# Fitting a nanobody to a charged face of a STAS/SEC14 domain protein

The site on this STAS/SEC14 domain-containing protein from Sphingomonas posed a problem of mixed chemistry. Arginines and acidic side chains surrounded small nonpolar patches on helices and strands, so a binder had to cover greasy surface without stranding the charges beside it.

Target sequence: MRIEDPSFTVWIDDRHIIHIHAQGTWSAEIADRYWRAFGPFLEESRRHFGFAKVLVDRRGAPVMPPALIQAMREGILTHYRQNDWLALVVDSSPLKSQARQNYPLEHLEAFLSYDAALAWLTNA

Starting nanobody: QVQLQESGGGLVQPGGSLRLSCAASGTTFENDVLGWYRQAPGKERELVASIVSEDLKAYAESVEGRFTISRDNVKNTLYLQMNSLKPEDTAMYYCRDWDYGSWGQGTQVTVSS

Folding the sequences together gives this model.
């Protein structure tokens, strides 16, 4: 299962892990399309594990303005459950710390390596 | 209460085509996220295709290039155009509206030589 947009790609692999690549500067309209497209993938992953396993690759993504950070935080609270597992792949150690501060999920972790993020979700 | 009714299933030979329809009552689809699932005997129900808009659709790899999801908001109907059908496509097909969490009753598709 795969969906492609100029601003994001979402797919689910054979292990029912959701992979997301976010790119470019997002508007509120792009964020709305993202969350609506994402819902069916969350359901598929949750059907298999009882919770979702999500890897979000943000490497190369532009710095988000404060209003967009707040909107994404609200989207995470709306669409994720506290027992879901979210791995974020980011470019730097400061961005890892920022991600943990901004996103209020019990099972959230940030990584500099895609493979490390994937290994963490596989063992969840 | 939202009710969904699938139709258009049947018996077809390999390489054939079918068009499934899903009509809603009790609401309108408008901007809802919609999709098609299928369940073969002895298997789990799997997501086949989903639609957010005409420009934002997702397909299972096993059906990509052969199936097309679409919607007609005037007729309040979701469609699945299925081309180049294979025996592996044999299943009960269900429509779903994610905004209401609703399921249809299903329509059987059988592809056999």

Numbering runs sequentially along each chain, not by an antibody scheme. All structures and binding outcomes here were computed, and none was measured. Each candidate was compared with the parent sequence, the best design up to that point.

## CDR2 between strand and helix

For L56V, the predicted outcome was a large loss. The binder's L56 had nestled against target I3, F8, R33 and A37, whereas the valine candidate could not be placed reliably. Valine, shorter and branched nearer the backbone, may have failed to span that patch.

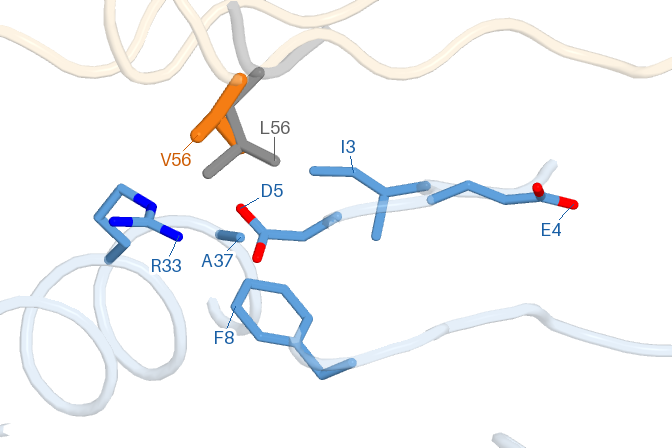
L56V by target I3, F8, R33 and A37, with the old side chain gray, the new one orange and the target blue. Here and below, any dashes link polar atoms that lie close in one sampled model; some don't hold up in repeat predictions, and the text doesn't count them.

L56Y was also modelled as a far worse binder. Leucine's contacts again gave way to an uncertain placement. With a smaller and a larger side chain both disfavored, shape seemed to matter here, and L56 stayed.

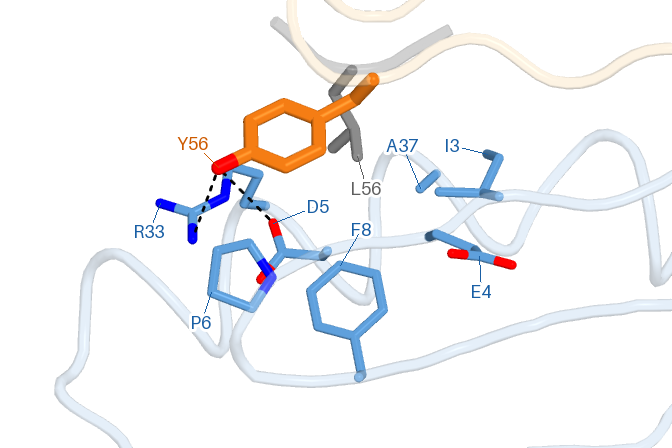
L56Y by target I3, D5, F8, R33 and A37.

## The loops around target R36 and E43

Adding D32H+S53T+Y100T made predicted binding much tighter, and all three swaps entered the parent sequence. Binder position 32 only grazed target R36 before and after, positions 53 and 100 had no lasting contact, and L56 lost its contact with target A37. The contacts did not explain the gain, and no single swap could be credited.

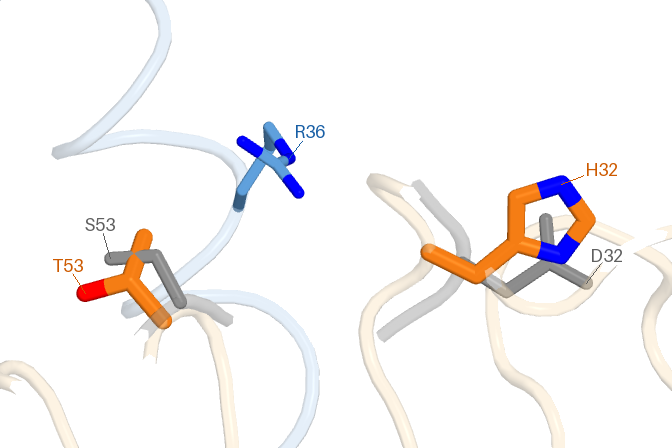
D32H and S53T, with target R36.

The R96Y complex was predicted to bind far less tightly than the parent. Binder R96 had formed a salt bridge with target E43. Tyrosine made no stable contact, and binder Y37 also lost its hydrogen bond to E43. That carboxylate apparently needed a positive partner, so R96 was retained.

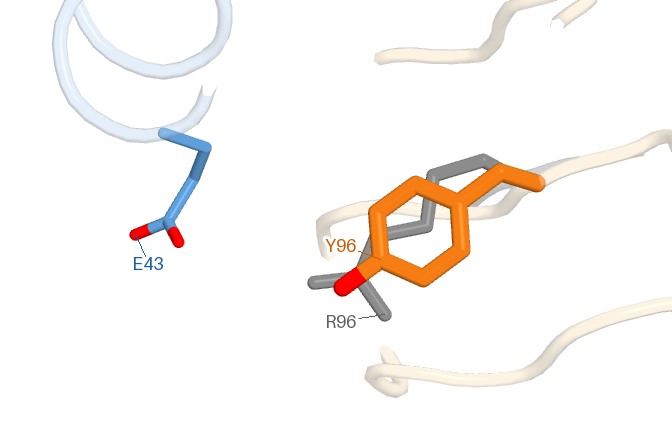
R96Y by target E43.

With W98F, predicted affinity increased, and the swap was kept. Tryptophan had rested on target P40 and hydrogen-bonded to E43, while phenylalanine lay against both without that bond. The smaller ring may have fitted the helix surface better, with binder R96 still available to pair with the charge.

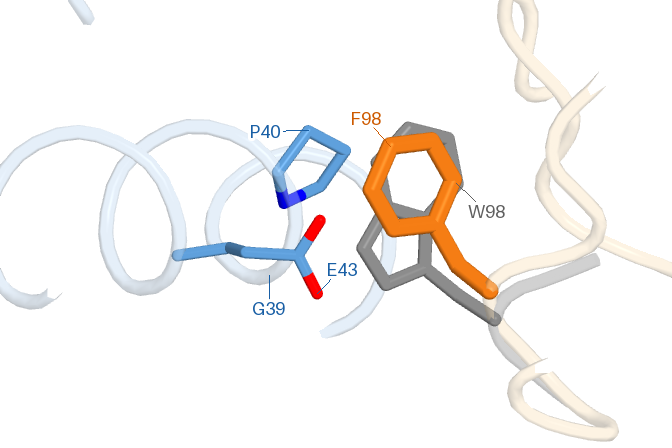
W98F by target G39, P40 and E43.

## CDR1 and CDR2 along the target face

Once H32Y+K57Y was introduced, the modelled interaction weakened, and the pair was dropped. Binder position 32 still just brushed target R36, and position 57 still skimmed target R2 and I3. These contacts offered no explanation, although losing lysine's charge near the target's acidic strand could have mattered.

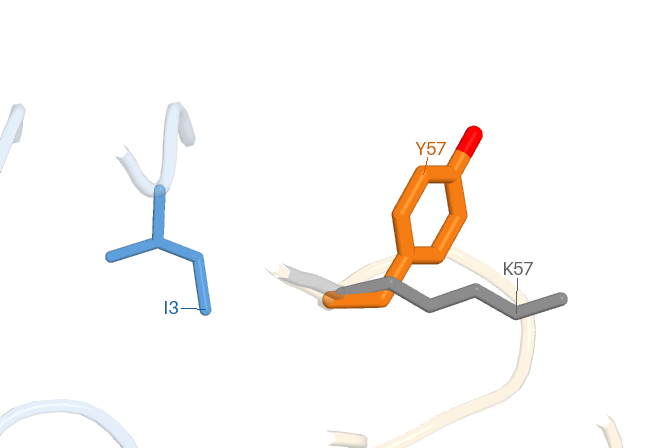
K57Y by target I3.

The computed outcome for H32M+V33Y was a large loss. Binder H32 had been peripheral, but V33 had sat against target R36 and P40, and the candidate had no dependable placement. A tyrosine crowding the helix was a plausible cause, though the swaps were not separated.

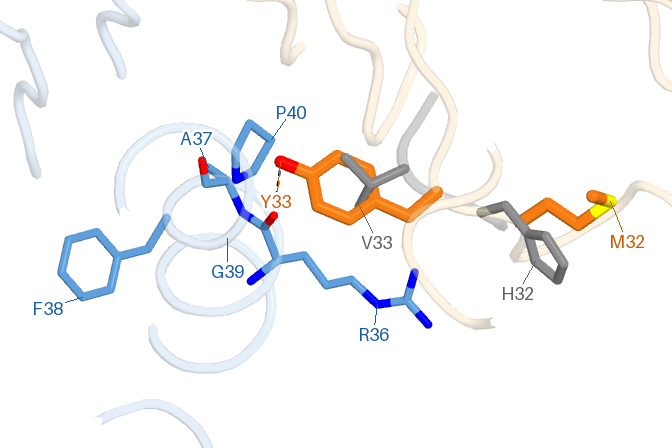
V33Y and H32M by target R36, A37, G39 and P40.

V52Q+K57Y+F98R was predicted to be a far worse binder. In the parent, V52 covered target R36 and A37, F98 covered P40 and E43, and K57 hardly reached the target. The candidate's position was unresolved. Putting polar groups at two packing positions may have been costly, but the blame could not be divided.

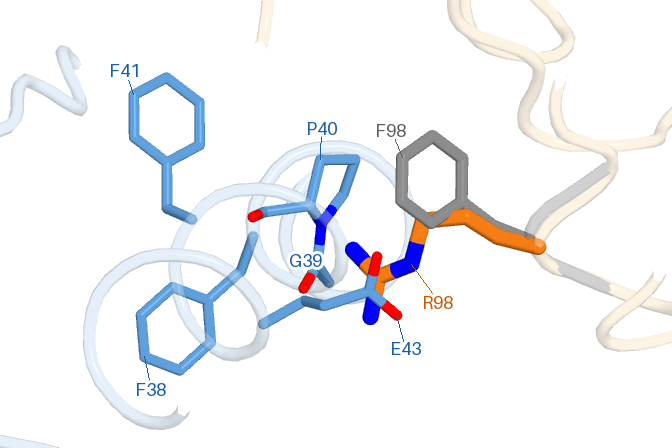
F98R laid onto the earlier design's pose, by target G39, P40, F41 and E43.

Adding V33Y+Y59V made predicted binding much weaker, again without a trustworthy pose. Binder V33 had lain against target R36 and P40, while Y59 only grazed M1 and R2 in this parent. Both candidates carrying V33Y had now fared badly, which suggested, without proving, that position 33 had little spare room.

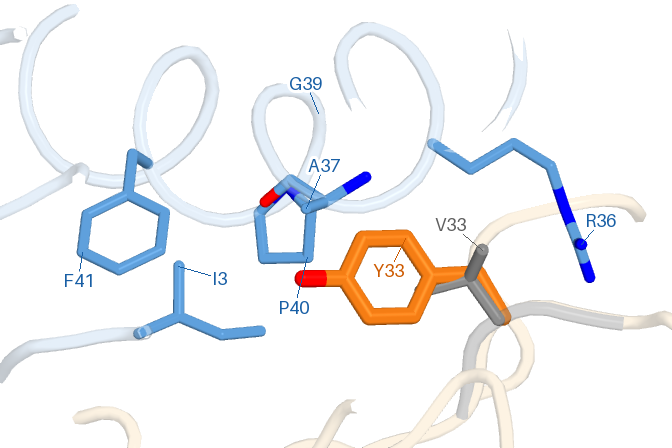
V33Y laid onto the earlier design's pose, by target R36, A37, G39 and P40.

## The rim of the interface

The T28S complex was modelled to bind about as tightly as the parent, which was retained. Neither side chain held a contact with the target. Binder R71 came close to the like-charged target R36, with no evident net cost.

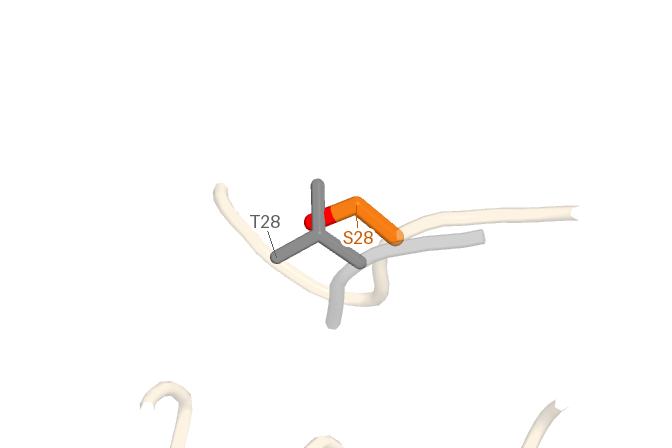
T28S, with no target residue close enough to be drawn.

With A58G+G101K, predicted affinity rose, and both swaps were carried forward. Binder A58 had pressed against target M1, I3 and F41, whereas glycine only brushed M1, R2 and I3. Position 101 made no lasting contact either way. Binder Y37 lost its hydrogen bond to target E43, and binder S50 its contact with P40. Glycine might have eased the backbone fit, or lysine added distant attraction to target acids, but neither swap was tested alone.

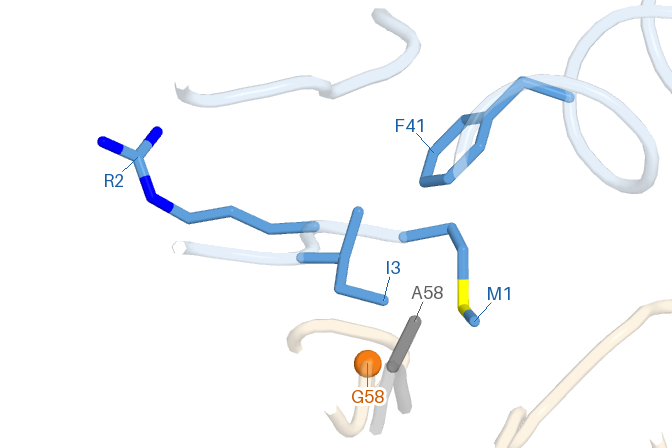
A58G by target M1, R2, I3 and F41.

Once H32Y was introduced alone, the modelled interaction persisted essentially unaltered, and H32 stayed. Both rings merely grazed target R36. This pointed to K57Y as the likelier liability in the earlier pair, although the parent had since changed.

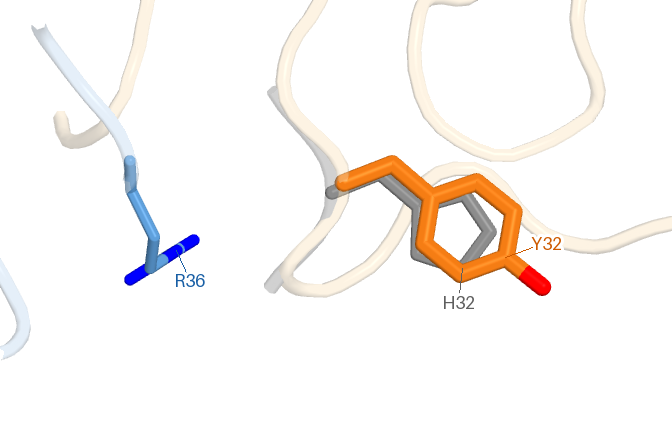
H32Y by target R36.

## Position 56 and the surrounding loops

For L56F, the predicted outcome was a large loss. In this parent, L56 lay against target I3, D5 and R33. Phenylalanine kept those contacts and added F8 and A37, while binder Y37 regained its hydrogen bond to target E43. The contacts did not account for the loss, but a rigid ring may have fitted less comfortably than leucine despite touching more.

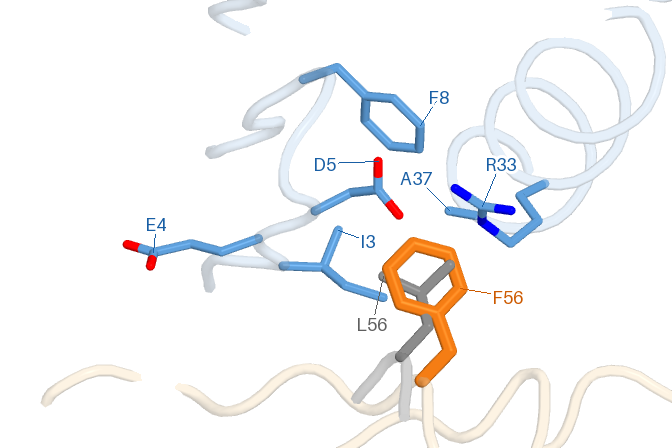
L56F by target I3, D5, F8, R33 and A37.

L56D was likewise computed to be a far worse binder. Aspartate formed a salt bridge with target R33, and the bond from binder Y37 to target E43 returned. However, the new side chain gave up I3 and placed a negative charge beside target D5. Repulsion and lost nonpolar contact probably outweighed the new bonds.

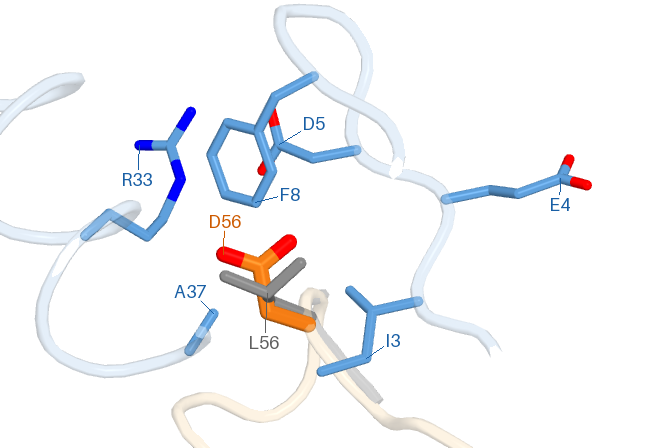
L56D by target I3, D5 and R33.

Adding D99T made no appreciable difference to predicted binding, and it was not kept. Although flanked in CDR3 by the interface residue F98, binder position 99 engaged the target with neither side chain.

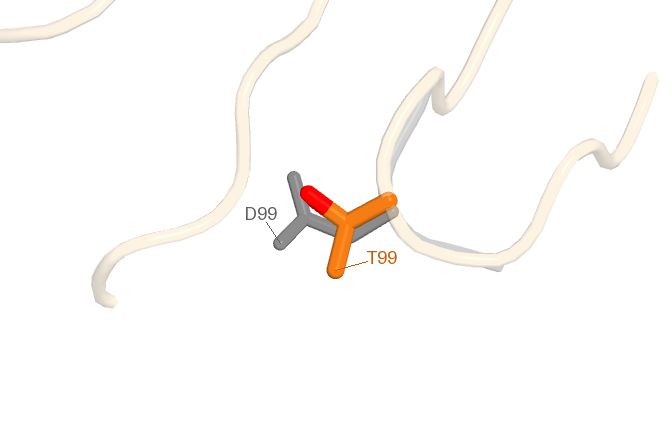
D99T, with no target residue near enough to be drawn.

The V52A+G58H+Y59L complex was predicted to bind far less tightly than the parent and could not be positioned with confidence. Binder V52 had covered target R36 and A37, G58 had skimmed the target's first three residues, and Y59 had shared a backbone hydrogen bond with target R2. Lost packing at 52 or crowding at 58 could have contributed, but no swap was isolated.

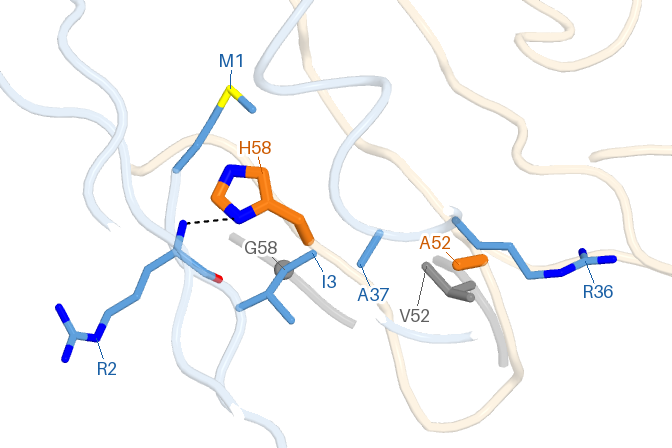
G58H and V52A by target M1, R2, I3, R36 and A37.

With F29L+H32R, predicted affinity stayed put, and so did the parent sequence. Binder position 29 remained out of steady contact, and position 32 still only brushed target R36. Even a like charge seemed tolerable at that fringe.

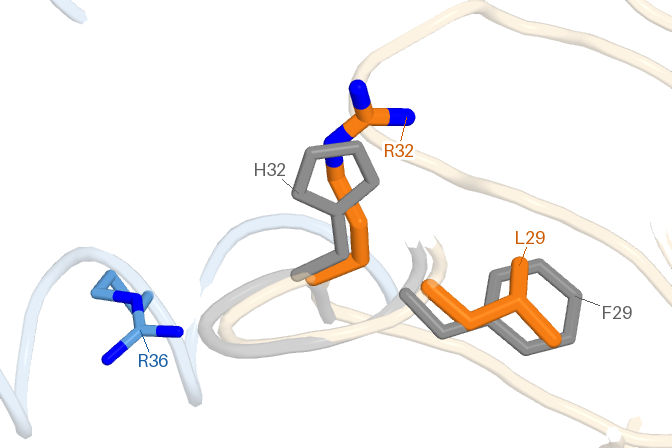
H32R and F29L, with target R36.

## The whole interface

The best design carried D32H+S53T+W98F+A58G+Y100T+G101K. It was predicted to bind far better than the starting nanobody, with a confidently modelled interface.

Final sequence: QVQLQESGGGLVQPGGSLRLSCAASGTTFENHVLGWYRQAPGKERELVASIVTEDLKGYAESVEGRFTISRDNVKNTLYLQMNSLKPEDTAMYYCRDFDTKSWGQGTQVTVSS

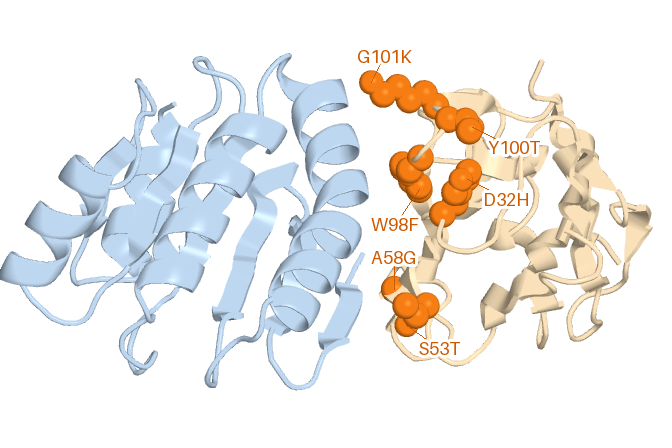
The final complex, with the target pale blue, the binder pale orange and side chains that differ from the start as orange spheres.

The predictions favored compact nonpolar side chains over the target's helix. Binder V33 and V52 covered target R36, P40 and A37, although neither was varied alone. At binder position 98, phenylalanine was preferred to tryptophan against target P40 and E43. Position 56, beside target I3, D5 and R33, needed leucine, as valine, tyrosine, phenylalanine and aspartate all brought large predicted losses.

Around that core, the models favored a positive partner for target E43, supplied by binder R96. Backbone hydrogen bonds joined binder N31 to target R36 and binder Y59 to target R2. The framework contributed too: binder Y37 and L47 met target E44, while binder E44 formed a salt bridge with target R47 and a hydrogen bond with H48.

The predictions argued against replacing L56 or removing the charge at 96, and more tentatively against bulk at 33 and 58, tyrosine at 57 and polar replacements at 52 and 98. Binder positions 28, 29, 32 and 99 appeared more forgiving. On this target, the models seemed to reward a comfortable fit more than additional contacts.